Nanobody substitutions against a DUF6894 domain-containing protein

The target is a DUF6894 domain-containing protein from Lichenibacterium minor.

Target sequence: MPRYFFDTCDGERQVRDETGIDLAGPQDIPREAAILLQGLGLAEMLKGRSRIFIVRVRRDDGAFVYRGTAKLDIE

Starting nanobody, numbered sequentially along the chain: QVQLQESGGGLVEAGGSLRLSCLGSGLTTRFDTVGWFRQAPGKEREFVASIILRFGFTNYADSVKGRFTISRDNAKNTVYLQMSSLKPEDTAVYYCAGFTGSLGLVWGQGTQVTVSS

Computed backbone of the complex, before any changes:
């Protein structure tokens, strides 16, 4: 199964995903990106912080194949 | 349905270590994120750590960074909180919680951690 890497940015930090996850194909990427953005947003919401999150998905050959954005606004 | 069970709490001297476990049927397959929270007497429940199970991405409260580590063992349906360099202010009931869109937030019953000076 192809491996995809989910790099994240929250405006203060960028984190390169060095581990990745195996997916059957690119059709699964939006669902996995949503799960990731949900988990990042939940952690910041529980800390009482507003954030904008960006995920950029790379295939193992380095090609960018998906970008997602989520906004958490506490106010 | 899904029930979470914490274990590993107890009395420990300052500077010591404990490992908490959170076990539940389907814990690592039914939840998107698992976290640890704590509540000291007279205080609000506060976030300690979380792990996004699919990705292994972790988050920590500032007060525990560098001292606590959250991890999971998918084969055992278990999430751990390794606590090191414990301080009296870490004394609290520690709760495991799991989150998913379909179930919302599911809490365990809590385990007492007491750190003596």
């Amino acid at each position: 199964m192809p491996r995809y890497f989910f790099d994240t940015c929250d405006g203060e930090r960028q984190v390169r995903d060095e581990t990745g996850i195996d997916l059957a194909g690119p059709q699964d990427i939006p669902r996995e990106a949503a799960i990731l953005l949900q988990g990042l947003g939940l952690a910041e919401m529980l800390k009482g912080r507003s954030r904008i999150f960006i995920v950029r998905v790379r295939r193992d050959d380095g090609a960018f194949v998906y970008r997602g954005t989520a906004k958490l606004d506490i106010e | 349905q899904v029930q979470l069970q914490e274990s590993g709490g107890g009395l420990v001297e300052a500077g010591g270590s404990l490992r908490l476990s959170c076990l539940g049927s389907g814990l690592t397959t039914r939840f998107d994120t698992v976290g640890w929270f704590r509540q000291a007497p007279g205080k609000e429940r506060e976030f300690v750590a979380s792990i996004i199970l699919r990705f292994g991405f972790t988050n920590y409260a500032d007060s525990v960074k560098g001292r606590f580590t959250i991890s999971r063992d998918n084969a055992k349906n278990t999430v751990y909180l390794q606590m090191s360099s414990l301080k009296p202010e870490d004394t609290a009931v520690y709760y495991c919680a799991g989150f998913t869109g379909s179930l919302g937030l599911v809490w365990g019953q809590g385990t007492q951690v007491t750190v003596s000076s």

All structures and effects on binding here are computed, and none has been checked by experiment.

1. Would you keep or drop a mutant carrying R54->K and F55->L in the binder's CDR2? Prediction: drop it; binding suffers badly. In the starting design, our first incumbent, R54 forms a salt bridge with target E32, while F55 nestles against target F6, I21, E32 and L36. The mutant has no reliable modeled placement. Lysine keeps the charge and leucine stays hydrophobic, but both change shape, and either could be responsible.

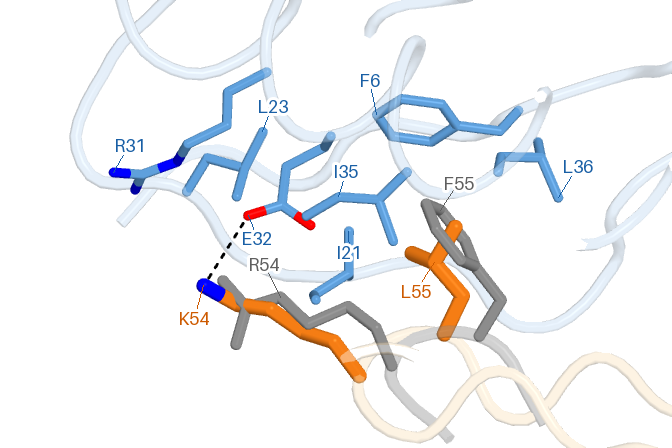
R54->K and F55->L near target F6, I21, E32 and L36, with old side chains gray, new ones orange and target residues blue. These views use one predicted model apiece and draw its polar contacts as dashes; the description keeps to bonds found in a majority of the models.

2. What is F55->L alone likely to do to binding? Prediction: diminish it greatly. No dependable complex emerges, even with R54 intact. Leucine probably cannot replace the broad, flat ring that spans the target's strand residue F6, loop residue I21 and helix residue L36.

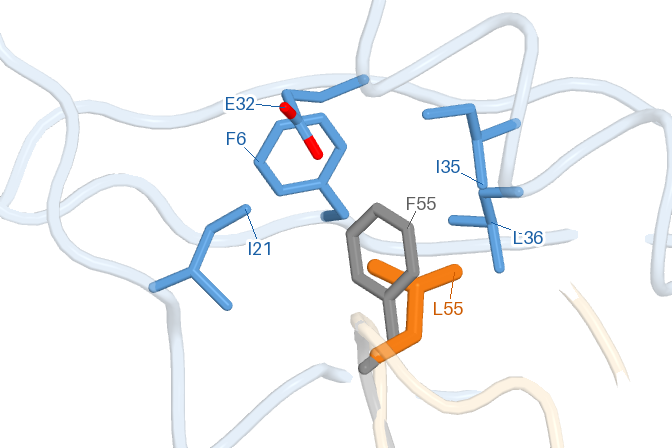
F55->L laid onto the incumbent's pose, near target F6, I21, E32 and L36.

3. If we make R54->L, do we lose predicted affinity? Prediction: yes, it falls steeply. Leucine cannot form the salt bridge with target E32, and the mutant's placement becomes uncertain. This suggests that the position needs arginine's charge, its reach or both.

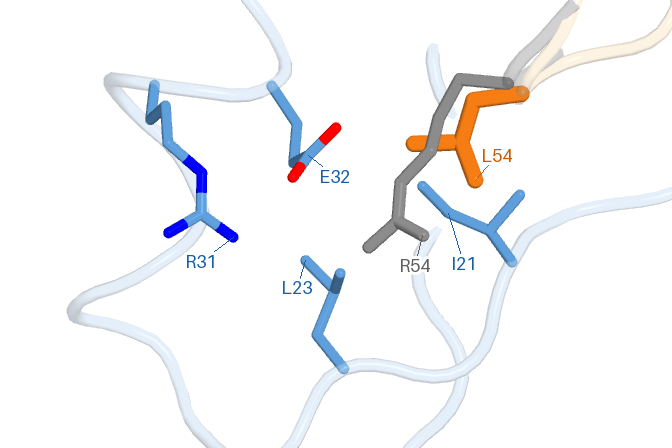
R54->L near target I21, L23, R31 and E32.

4. Is the binder expected to bind better with F55->P, N59->V and F99->W? Prediction: no, far worse. In the incumbent, N59 in CDR2 touches target A43, and F99 in CDR3 rests on target Q38 and L42. The mutant yields no trustworthy pose. Proline removes the ring at 55 and constrains the backbone, a plausible cause, though the other substitutions may contribute.

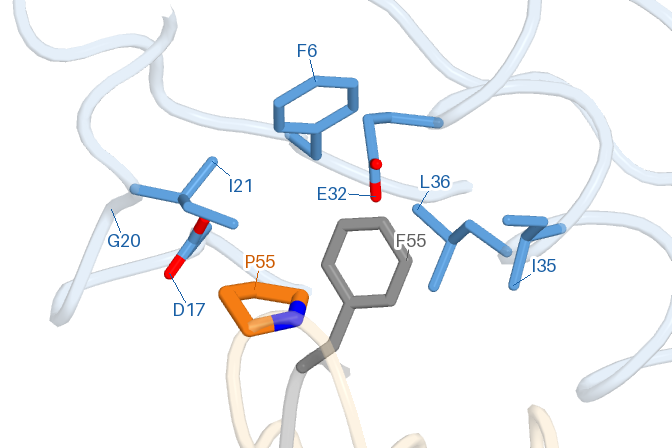
F55->P near target F6, I21, E32 and L36.

5. Which direction does modeled binding move with F55->P and N59->H? Prediction: sharply downward. Keeping F99 and offering histidine near target A43 still gives no convincing complex. Suspicion falls on the proline shared with the previous mutant, so this says little about histidine.

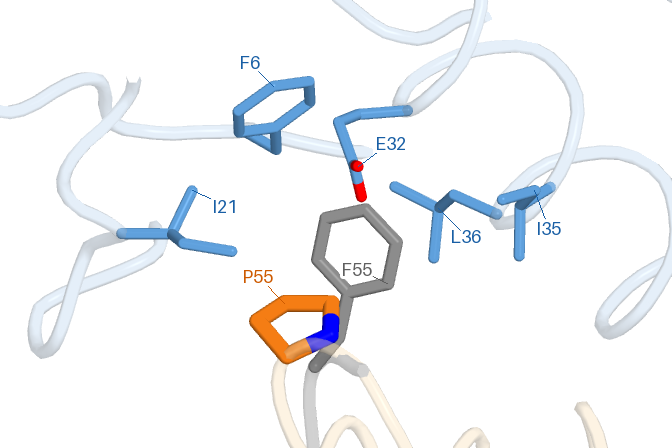
F55->P beside target F6, I21, E32, I35 and L36.

6. Would you keep or drop the mutant with I52->Y, F55->W and N59->S? Prediction: drop it; binding is much weaker. The incumbent's I52, in CDR2, lies against target G39 and L40, where glycine's lack of a side chain allows a close approach to the helix. Larger rings at 52 and 55 may crowd this surface, but with three substitutions and no reliable pose, the cause stays open.

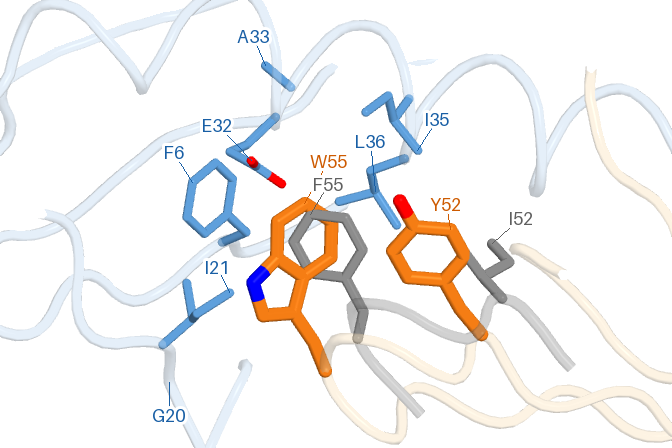
I52->Y and F55->W near target F6, I21, I35 and L36.

7. What are I52->T and F55->W likely to do to binding? Prediction: reduce it severely. Again the binder finds no clear placement. Threonine keeps isoleucine's branching but is smaller and more polar, which may suit target G39 and L40 poorly. Tryptophan could also be too large for the space F55 fills.

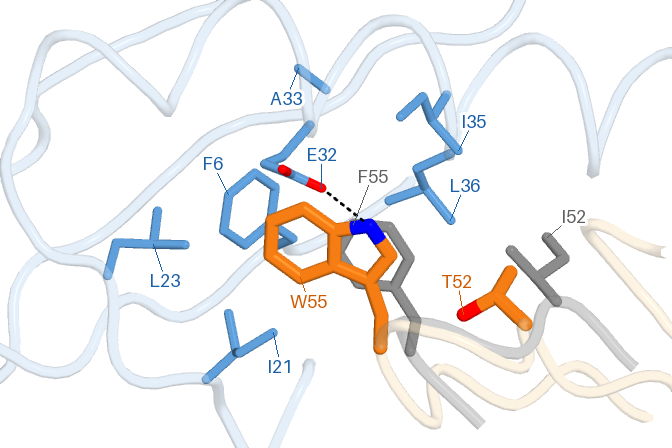
I52->T and F55->W near target F6, I21, E32 and L36.

8. If we make I52->G, do we lose predicted affinity? Prediction: yes, a great deal. The side chain that covered target G39 and L40 is gone, and the pose becomes unreliable. Lost hydrophobic packing is a likely reason, perhaps along with a more flexible CDR2.

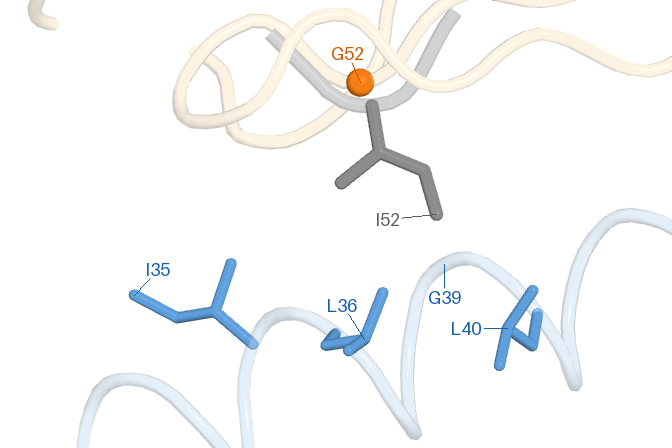
I52->G laid onto the incumbent's pose, near target I35, L36, G39 and L40.

9. Is the binder expected to bind better with N59->L and F99->L? Prediction: yes, better. L59 meets target L40 where N59 touched A43, pairing two hydrophobic side chains, and L99 retains the contacts with target Q38 and L42. Binder I52 loses target L40, but binder T33, F37 and R45 gain target G39, L42 and L46, respectively. The pair seems to settle the binder more snugly along the helix, though their shares cannot be separated here. This mutant becomes the incumbent.

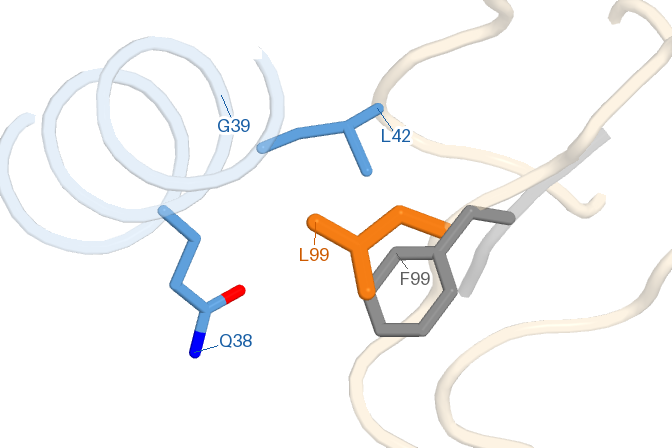
F99->L near target Q38, G39 and L42.

10. Which direction does modeled binding move with I52->L? Prediction: far downward. I52 now touches target L36 and G39, and its isomer gives no credible complex. Size and hydrophobicity are essentially unchanged, so isoleucine's particular shape, branched next to the backbone, appears to matter.

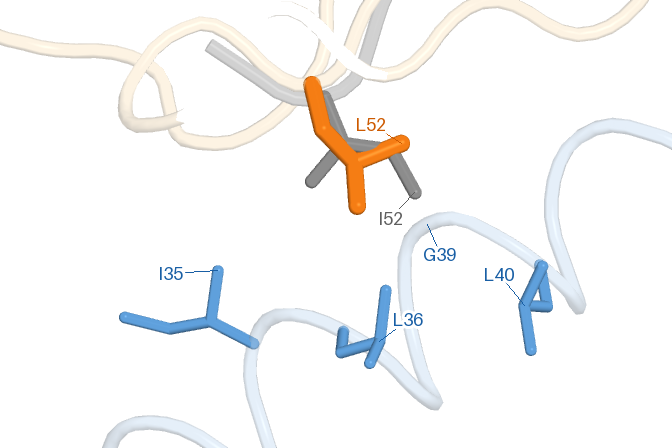
I52->L laid onto the incumbent's pose, near target I35, L36, G39 and L40.

11. Would you keep or drop the mutant with R30->G, F57->R and G101->A? Prediction: keep it; binding improves. F57, in CDR2, lay against target D17 and L36. R57 gives up D17, stays on L36 and forms hydrogen bonds with target T8 and the backbone of target F6. Arginine's long stem can pack while its polar tip reaches the strand. Positions 30 in CDR1 and 101 in CDR3 make no lasting target contact before or after, so R57 is the likeliest contributor, although it is not tested alone. All three enter the incumbent.

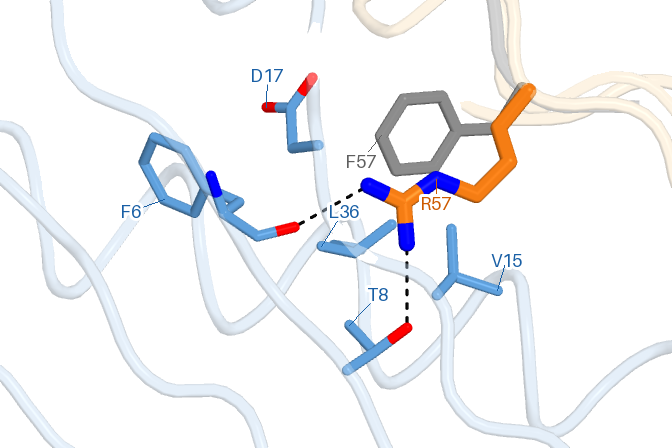
F57->R near target F6, T8, V15, D17 and L36.

12. What is L53->I likely to do to binding? Prediction: enhance it. Neither side chain at this CDR2 position stays in touch with the target, and the only contact change is that binder T33 loses target L42. The contacts do not explain the gain, though an effect on loop shape is conceivable. I53 joins the incumbent.

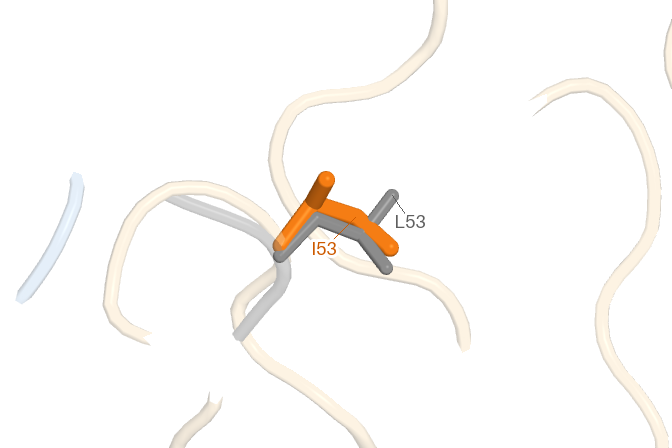
L53->I, with no target residue close enough to draw.

13. If we make V34->M and L103->F, do we lose predicted affinity? Prediction: no, it stays about the same. Positions 34 in CDR1 and 103 in CDR3 have no persistent target contact in either form, which may be why larger hydrophobic side chains are tolerated. The incumbent stands.

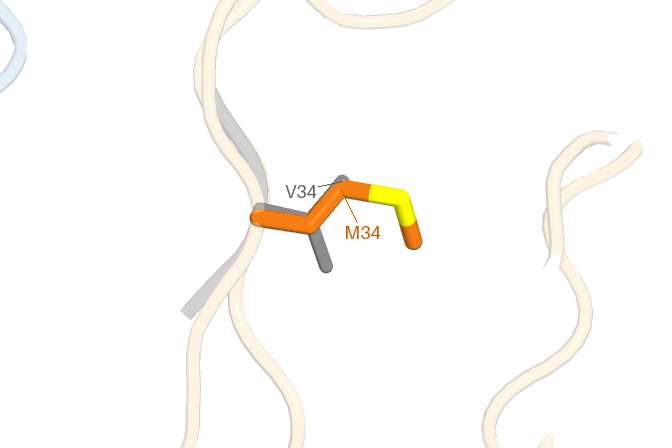
V34->M, with no target residue within drawing range.

14. Is the binder expected to bind better with V34->M, T100->N and L103->F? Prediction: no, about the same. Like the other two positions, 100 in CDR3 has no stable hold on the target before or after. Target L42 gains a contact with binder T33 and loses one with binder L99, apparently an even trade. None of these substitutions is retained.

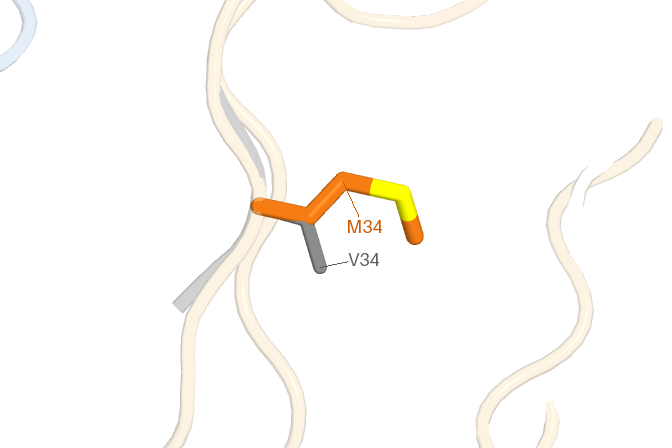
V34->M in the triple mutant, with no target residue near enough to show.

15. Which direction does modeled binding move with D32->K and F55->Y? Prediction: steeply downward, with no dependable pose. Binder D32, in CDR1, sits against target I35, and lysine reverses its charge. Tyrosine adds a hydroxyl to the ring lodged among target F6, I21, E32 and L36, where there may be no room for it. Either change could account for the loss.

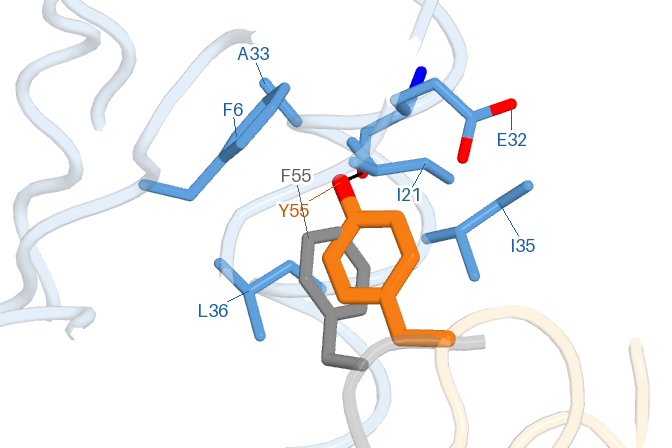
F55->Y near target F6, I21, E32 and L36.

16. Would you keep or drop the mutant with G35->S, F55->Y and L105->G? Prediction: drop it; binding suffers greatly. Binder G35, in CDR1, only grazes target L42, while L105, in CDR3, rests on target M45. Serine adds bulk at the first site and glycine removes packing at the second. With no reliable complex, blame is uncertain, but both mutants containing Y55 fare poorly.

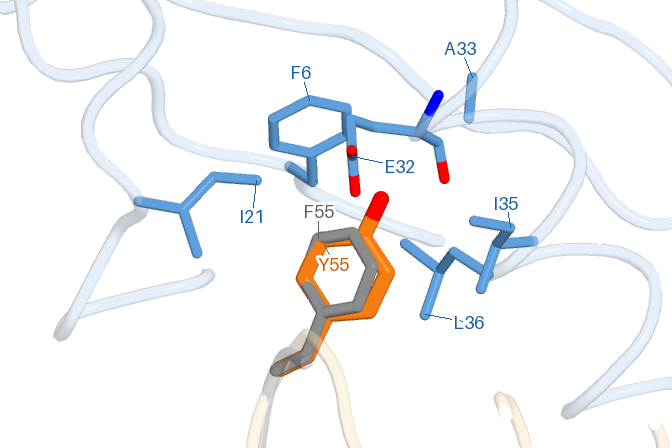
F55->Y laid onto the incumbent's pose, near target F6, I21, E32 and L36.

17. What is L99->F likely to do to binding? Prediction: diminish it. Restoring the original phenylalanine keeps the contact with target Q38 but loses L42, which binder L105 picks up. Binder F37 and W107 both lose target M45, and R54 loses a hydrogen bond to the backbone of target D22. The larger ring seems to unsettle the wider interface, and this single reversal supports leucine at 99. The incumbent stays.

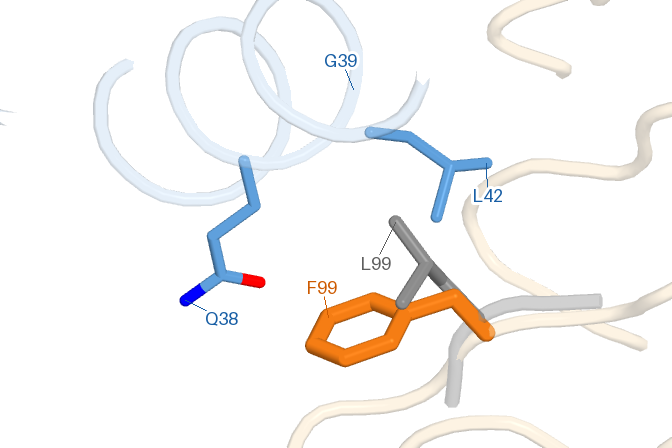
L99->F near target Q38, G39 and L42.

The best design is mutant 12, which carries R30->G, L53->I, F57->R, N59->L, F99->L and G101->A. It is predicted to bind far better than the starting nanobody, with a confidently modeled interface.

Final sequence: QVQLQESGGGLVEAGGSLRLSCLGSGLTTGFDTVGWFRQAPGKEREFVASIIIRFGRTLYADSVKGRFTISRDNAKNTVYLQMSSLKPEDTAVYYCAGLTASLGLVWGQGTQVTVSS

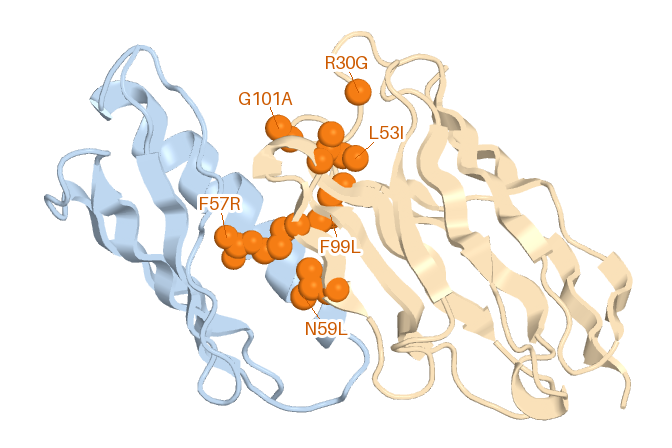
The whole final complex, with the target pale blue, the binder pale orange and side chains that differ from the start as orange spheres.

What does this target want from a binder? The predictions favor a closely fitted CDR2: isoleucine at 52 against target L36, G39 and L40, arginine at 54 pairing with target E32 and the D22 backbone, and phenylalanine at 55 among target F6, I21, E32 and L36. They also favor designs with arginine at 57, hydrogen bonding to the target strand, leucine at 59 on target L40, and isoleucine at 53, despite its lack of steady contact.

Further along the helix, the preference is for leucine over phenylalanine at 99, beside target Q38 and L42. Binder F37, F47, L105 and W107 extend the hydrophobic cover across target L42, A43, M45 and L46, though none is tested alone.

The predictions argue against replacing I52, R54 or F55: every mutant that does so fares far worse, even when the substitution looks conservative. The changes tried at 34, 100 and 103 appear tolerated but bring no predicted gain.